# Mutations at the interface between a nanobody and exosporium protein C

An isoleucine on a β-strand of exosporium protein C, from Bacillaceae, marks the site examined here. With the isoleucines on either side, it forms a hydrophobic ridge bordered by acidic and polar residues. All structures and effects described below come from computation, not from experiment.

Target sequence: MIASLSSNIPRTVLVGHQQAFNVCAVTSGDPDLPSRVVVTLEKPSQKDDFDLYINVGGEFIPIVFNDIGIFIFEEPVLNSCILSFITFNKAGKYLFNLDLVSDEGNIPLANLPIQVKAV

Starting nanobody (VHH) sequence: EVQLVESGGGLVQPGRSLTLSCAASGFTFIPLAYGWYRQAPGKQRELVAAIKNGRTNYADSVKGRFTISRDNAKNSIYLQMNSLRPEDTALYYCAALQLRGGRLEEYWGQGTQVTVSS

The two are predicted to dock like this:
Amino acid sequence: MIASLSSNIPRTVLVGHQQAFNVCAVTSGDPDLPSRVVVTLEKPSQKDDFDLYINVGGEFIPIVFNDIGIFIFEEPVLNSCILSFITFNKAGKYLFNLDLVSDEGNIPLANLPIQVKAV
Amino acid sequence: EVQLVESGGGLVQPGRSLTLSCAASGFTFIPLAYGWYRQAPGKQRELVAAIKNGRTNYADSVKGRFTISRDNAKNSIYLQMNSLRPEDTALYYCAALQLRGGRLEEYWGQGTQVTVSS
Repeated sequence: MIASLSSNIPRTVLVGHQQAFNVCAVTSGDPDLPSRVVVTLEKPSQKDDFDLYINVGGEFIPIVFNDIGIFIFEEPVLNSCILSFITFNKAGKYLFNLDLVSDEGNIPLANLPIQVKAV
Repeated sequence: EVQLVESGGGLVQPGRSLTLSCAASGFTFIPLAYGWYRQAPGKQRELVAAIKNGRTNYADSVKGRFTISRDNAKNSIYLQMNSLRPEDTALYYCAALQLRGGRLEEYWGQGTQVTVSS
């Protein structure tokens, strides 16, 4: 299986500015072998310091991290890009890890670290 | 049946060290993450340390003093607590998150008491 994750989110974003960006997954995977994007916020205490939404089929879906800093997309991912919007409400350095994970064994198939400085 | 059993709590003097252990059993899939939480009387439960897909993170109040680790051979997760302070006094819980059928399932232990006092 070939898998990759990419994103065009800028490394520096202004506090209060709604930043649009894409997260793209490319996989040669079989649709019958589910894989999901798991998003991990390194510092879970920051989970309320930004508002993050994705656009799925014209619907804006908020991404809410749990207390351990994990969010999992409910739908398996295929070769696609997800349009996303983030607004930081507090200055600081934020580190996210995106993992493409198989439902069986929870083994990461691809990883993308994303570091954003909100100023 | 999934079980998380904490041990290693106790009464210790400030500045001393203590190691907590969490024995995990009964998982059908490898957990996505493990965490140590604590709750002091009258306070909300807070995340202290986590291992998520091999990456660790810590609450600011414990960074540099506490270390989370995992021993896959023993199905155990540890919290090494150094330079303990009275404000670390709390009931410490082990938690695990498992991805099952596209859903996060949370499992919790009963907790082990840590008391830091002269």

Numbering is sequential along each chain and follows no antibody scheme. In the starting model, binder Leu32, Leu47, Ala50, Lys52, Leu97, Leu99 and Leu104 cover the ridge of target Ile68, Ile70 and Ile72. Mutations are always in the binder, and each design is compared with its parent, the best design up to that point.

## The CDRs around the hydrophobic ridge

The first design combines Ile30→Ser in CDR1, Arg55→Leu in CDR2 and Leu99→Thr in CDR3. In the parent, the Ile30 backbone hydrogen-bonds to target Asn106, Arg55 forms a salt bridge with target Asp99, and Leu99 rests on target Ile72. If these mutations were made, binding would probably be compromised. No reliable pose emerges, although a small polar threonine may cover the ridge poorly.

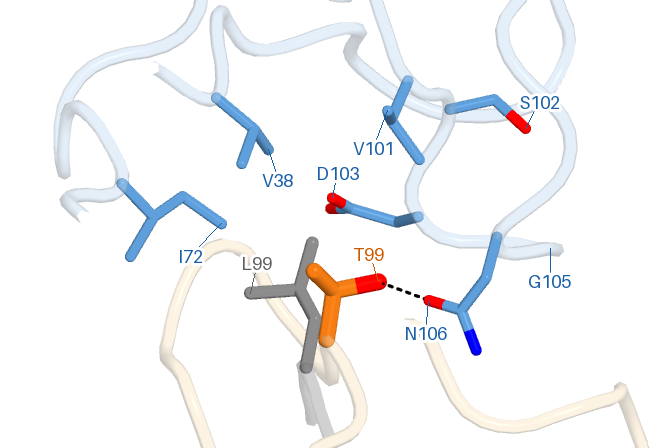
Leu99→Thr near target Ile72 and Val101, with the old side chain gray, the new one orange and target residues blue. Each close-up shows one of several predicted models, with close polar atoms joined by dashes; the text follows the consensus of the predictions, so the two can differ.

Arg55→Thr, Leu97→Ser and Glu106→Ala replace residues that respectively pair with target Asp99, lean on Ile68 and graze Asn66. Introduced into the binder, they lower the predicted affinity. The complex cannot be modelled with confidence, so the responsible mutation is unknown.

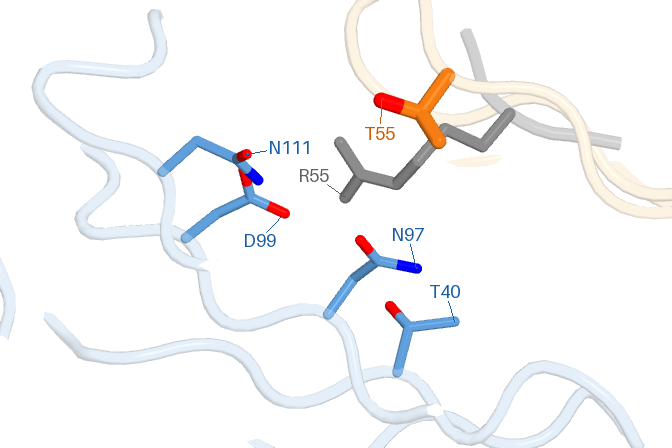
Arg55→Thr beside target Asn97 and Asp99.

Ile30→Val alters the residue bonded to target Asn106, while Gly102→Ala and Glu106→Pro alter CDR3 residues that skim target Arg36, Asp103 and Asn66. Compared with the parent, this design is predicted to have reduced affinity. Its placement is uncertain; losing a glycine and gaining a proline may restrict the shapes open to CDR3.

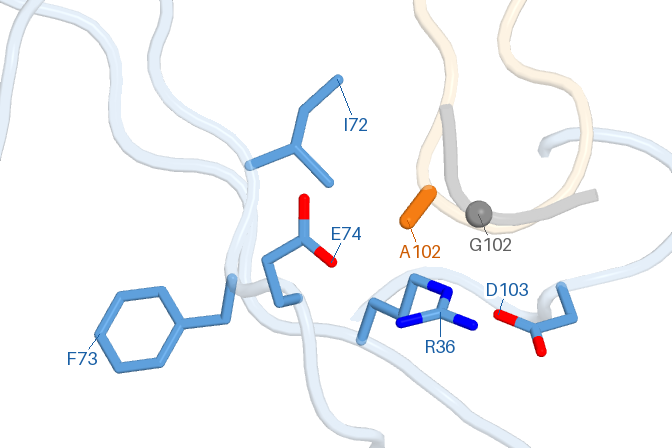
Gly102→Ala near target Arg36 and Asp103.

Phe29→Arg, Asn53→Glu and Glu106→Leu replace a ring lying against target Glu104, an amide bonded to target Asp99 and a marginal neighbour of target Asn66. Swapping them in is expected to leave a much weaker binder. There is no dependable pose, but repulsion between binder Glu53 and target Asp99 is a plausible contributor.

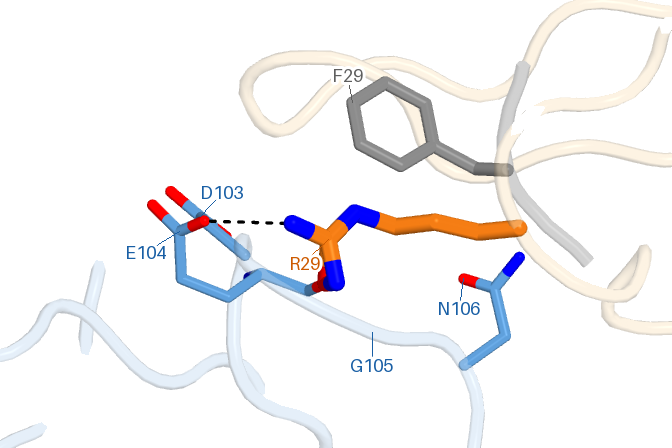
Phe29→Arg beside the target loop from Asp103 to Asn106.

## CDR2 and the acidic borders

Asn53→Tyr and Arg55→Ser remove both partners of target Asp99, and Thr56→Glu changes a residue that grazes target Glu42. If these mutations were made, binding would probably be about the same. Tyr53 bonds to the backbone of target Asn106 and lies against target Pro108, Ser55 and Glu56 make little or no contact, and binder Asp60 loses its salt bridge to target Lys43. Gains and losses appear to cancel, and the starting design remains the parent.

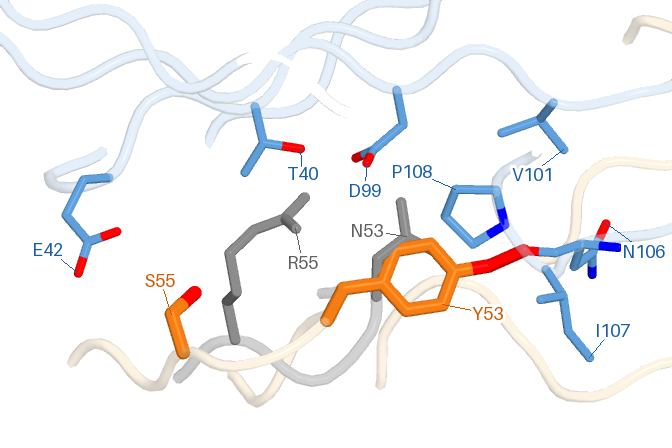
Asn53→Tyr and Arg55→Ser with target Glu42, Asp99, Asn106 and Pro108.

Arg55→Thr returns with Leu97→Thr, replacing contacts with target Asn97, Asp99 and Ile68. Introduced together, they improve the predicted affinity, and both are carried forward. Thr55 meets target Glu42 and Thr97 meets target Ile70, while binder Ala33, Leu99 and Leu104 gain contacts with target Ile68, Val101 and Phe71, respectively. The bonds to target Asp99 and Lys43 disappear, suggesting that closer nonpolar packing can outweigh salt bridges here.

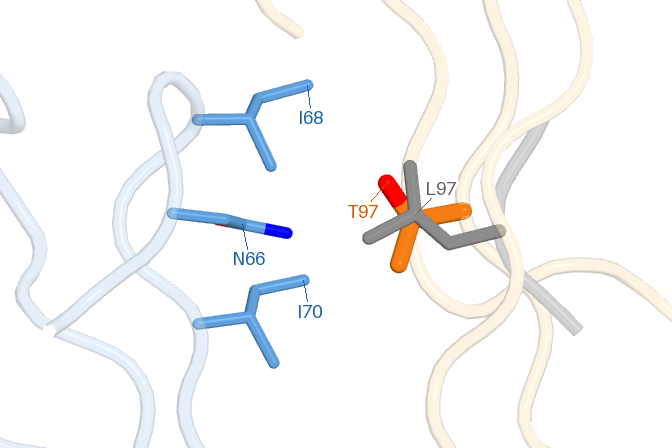
Leu97→Thr among target Asn66, Ile68 and Ile70.

Phe29→His changes the ring lying along target Glu104 to Asn106, and Leu99→Val shortens the side chain on target Ile72 and Val101. The pair is predicted to enhance affinity, and this design becomes the parent. His29 hydrogen-bonds to the backbone of target Glu104, which a phenyl ring cannot do. Val99 keeps both nonpolar contacts and adds a backbone bond to target Asn106. Either new bond could underlie the gain.

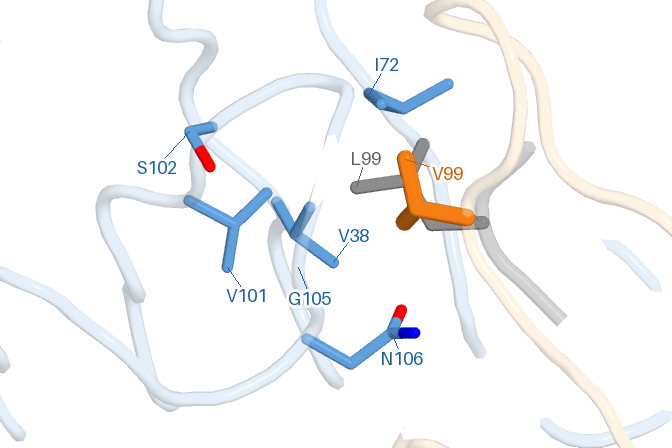
Leu99→Val with target Ile72, Val101 and Asn106.

Lys52→Val and Thr55→Val follow. Lys52 lies across target Thr40 and Ile70 and bonds to the target backbone at Leu41, Glu42 and Ile68, while Thr55 touches target Glu42. Swapping in the valines is expected to leave a weaker binder. Both still contact the target, and binder Asn53 regains its bond to target Asp99, but the lysine's backbone bonds vanish and binder Leu47 leaves target Pro44. These losses probably go insufficiently compensated.

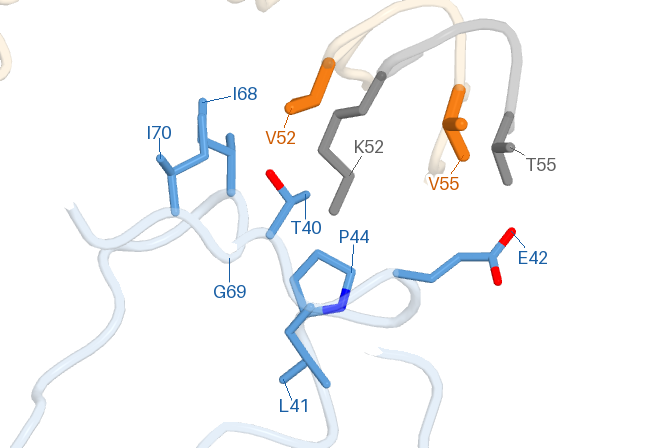
Lys52→Val and Thr55→Val with target Thr40, Glu42, Ile68 and Ile70.

Thr55→Val, against target Glu42, is next paired with Ile30→Gln, at a position that now only brushes target Asn106. If both were made, binding would probably be essentially untouched, and the parent is kept. The new side chains reproduce the old contacts, which points to position 52 as the likelier cause of the preceding loss.

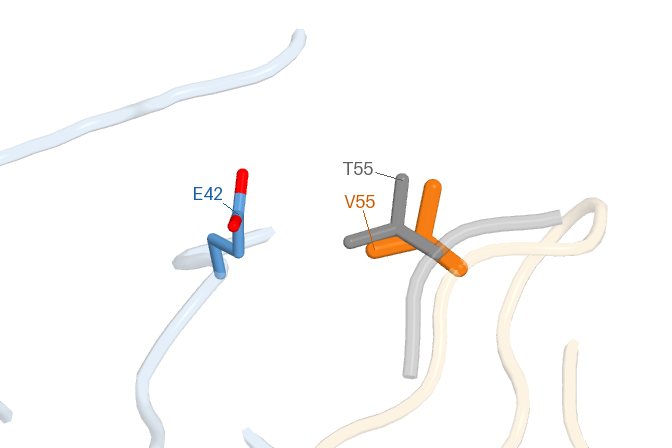
Thr55→Val beside target Glu42.

## CDR1 and the target loop around Glu104

His29→Tyr replaces the ring bonded to target Glu104, while Gln98→Ser and Glu106→Asp shorten residues in faint contact with target Asn106 and Asn66. Introduced into the binder, they compromise the computed affinity. Tyr29 lies on the loop without the hydrogen bond, Ser98 stays marginal, Asp106 has no lasting contact, and binder Leu47 leaves target Pro44. Histidine may suit the loop's geometry better, though its effect is not isolated.

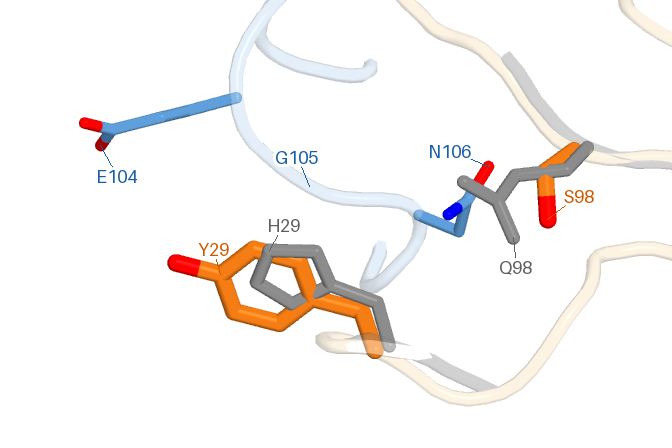
His29→Tyr and Gln98→Ser with target Glu104, Gly105 and Asn106.

Leu32→Trp enlarges a residue on target Ile70 and Asn106, and Gly35→Tyr adds a ring where glycine scarcely reaches target Ile68. Relative to the parent, they are predicted to reduce affinity greatly. The binder shifts, placing Trp32 on target Val38, Asp99 and Val101 and Tyr35 on target Ile70. Despite new polar contacts, binder His29 loses its backbone bond and binder Leu47 leaves target Ile68. The added bulk seems incompatible with the parent's fit.

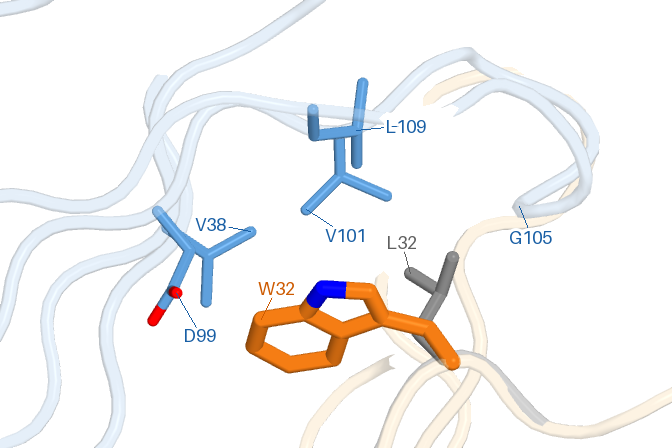
Leu32→Trp near target Val38, Asp99 and Val101, with the old binder laid onto the new pose.

His29→Ser accompanies Lys52→Val and Thr55→Val, replacing two side chains bonded to the target backbone and one resting on target Glu42. Swapping these in is expected to weaken binding. Ser29 bonds to target Asn106 instead of Glu104, and the valines sit as they did before. The serine apparently does not make up for the missing lysine.

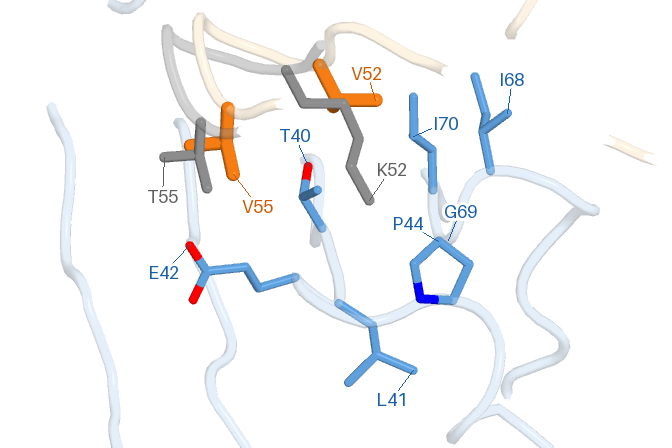
Lys52→Val and Thr55→Val near target Leu41, Glu42 and Ile68.

## The ridge and its polar rim

Lys52→Leu replaces the same backbone-bonding lysine, and Gln98→Tyr enlarges a residue at the fringe of target Asn106. If these were made, binding would probably be severely compromised. No trustworthy pose is obtained. Leucine cannot supply the lysine's hydrogen bonds, but the size of the loss is unexplained.

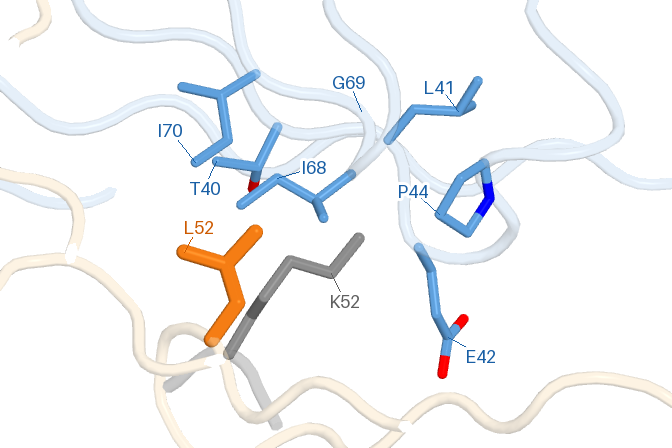
Lys52→Leu among target Thr40, Glu42, Ile68 and Ile70.

Gln98→Leu, at the same fringe position, is combined with Leu104→Lys, where the leucine covers target Ile70, Phe71 and Ile72. Introduced into the binder, they give a far lower predicted affinity. The binding mode is unresolved, but placing a charge against this nonpolar strand is likely to be costly.

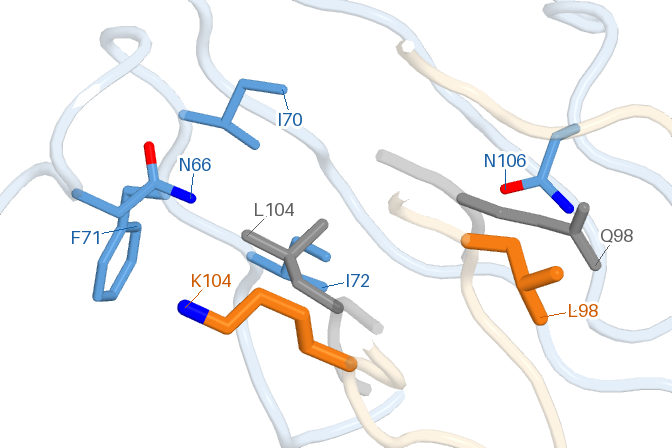
Leu104→Lys and Gln98→Leu with target Ile70, Phe71, Ile72 and Asn106.

Ala33→Gly, Lys52→Val and Asn53→Lys come next. Ala33 grazes target Ile68 and Ile70, Lys52 holds the target backbone, and Asn53 has no stable partner. The combination is predicted to enhance affinity and becomes the parent. Gly33 remains marginal, Val52 rests on target Ile68 and Ile70, and Lys53 forms a salt bridge with target Asp99. Binder Tyr37 gains a hydrogen bond to target Asp67, as do binder Thr97 and Glu106 to target Asn66. Since Val52 earlier accompanied losses, the relocated charge, the room left by glycine, or both probably compensate.

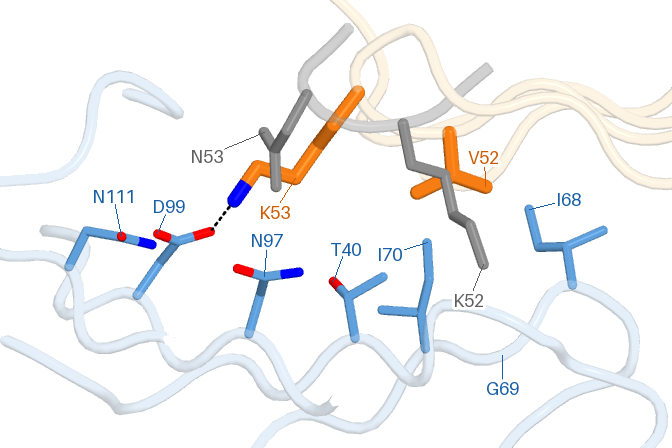
Lys52→Val and Asn53→Lys with target Ile68, Ile70 and Asp99.

Ile30→Gln changes a residue whose backbone again bonds to target Asn106, and Gly54→Glu changes one without a steady contact. Swapping them in is expected to leave an about equally good binder, and neither is retained. Gln30 keeps the backbone bond and Glu54 finds no partner, so neither side chain seems to contribute much.

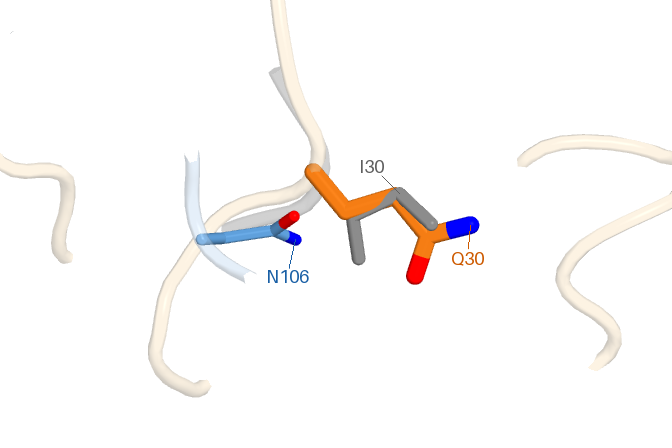
Ile30→Gln beside target Asn106.

Val99→Met lengthens the side chain on target Ile72, and Glu106→His replaces a hydrogen-bond partner of target Asn66. If both were made, binding would probably suffer. Met99 also reaches target Val101 and Asp103, but His106 merely rests against target Asn66, and binder Thr97 loses its bond to that residue too. The extra packing may not repay the lost hydrogen bonds.

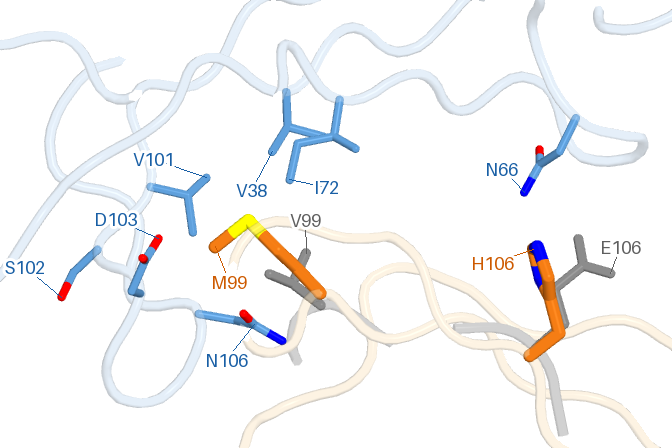
Val99→Met and Glu106→His with target Asn66, Ile72, Val101 and Asp103.

Ile30→Gln and Thr55→Val, at the contacts with target Asn106 and Glu42, are joined by Gln98→Ala, at a position with no stable contact. Introduced into the parent, they improve the predicted affinity and are kept. Gln30 only brushes target Asn106, Val55 stays on target Glu42, and Ala98 has no partner, so the contacts do not explain the gain. The first two mutations were neutral together in an earlier parent, which leaves either Ala98 or the changed background as a possible cause.

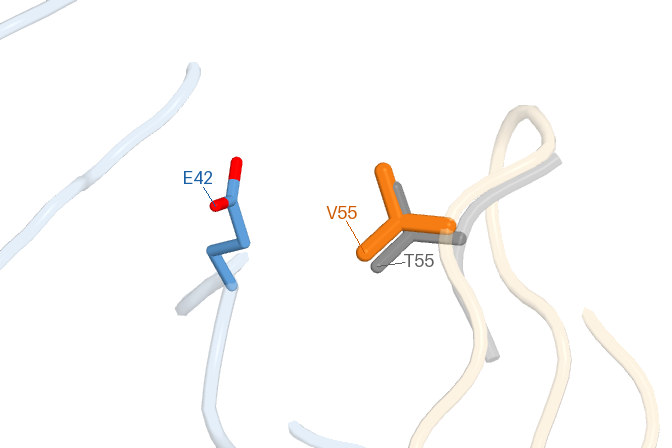
Thr55→Val against target Glu42.

## The interface as a whole

This last design is the best overall, with a confidently modelled interface and a predicted affinity far better than that of the start. It carries Phe29→His, Ile30→Gln, Ala33→Gly, Lys52→Val, Asn53→Lys, Arg55→Val, Leu97→Thr, Gln98→Ala and Leu99→Val.

Final sequence: EVQLVESGGGLVQPGRSLTLSCAASGFTHQPLGYGWYRQAPGKQRELVAAIVKGVTNYADSVKGRFTISRDNAKNSIYLQMNSLRPEDTALYYCAATAVRGGRLEEYWGQGTQVTVSS

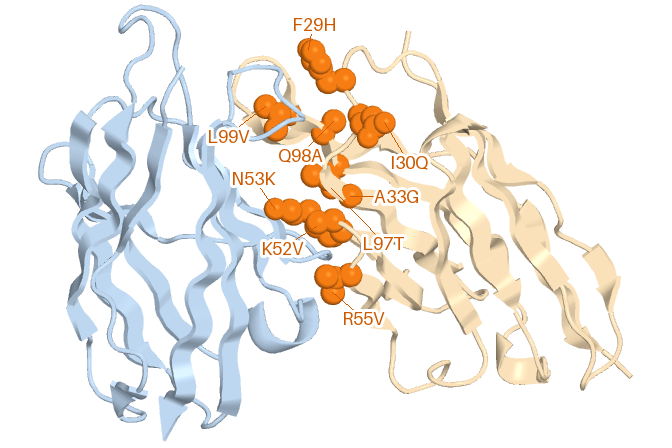
The final complex, with the target pale blue, the binder pale orange and side chains that differ from the start as orange spheres.

The predictions favor covering target Ile68, Ile70 and Ile72 with small to medium, largely nonpolar side chains, here binder Leu32, Leu47, Ala50, Val52, Thr97, Val99 and Leu104. Around this ridge they favor matched polar partners: binder His29 for the backbone of target Glu104, Asn57 for the backbone of target Glu42, Lys53 for target Asp99, Arg103 for target Glu74, Tyr37 for target Asp67, and Thr97 and Glu106 for target Asn66. A compact threonine or valine suffices at binder position 55.

Because the mutations come in groups, the cautions for individual binder positions are inferences. The predictions disfavor large aromatics at 32 and 35 together, a lysine at 104, an acid at 53, and giving up the hydrogen bonds of His29, Lys52 or Glu106 without compensating contacts elsewhere.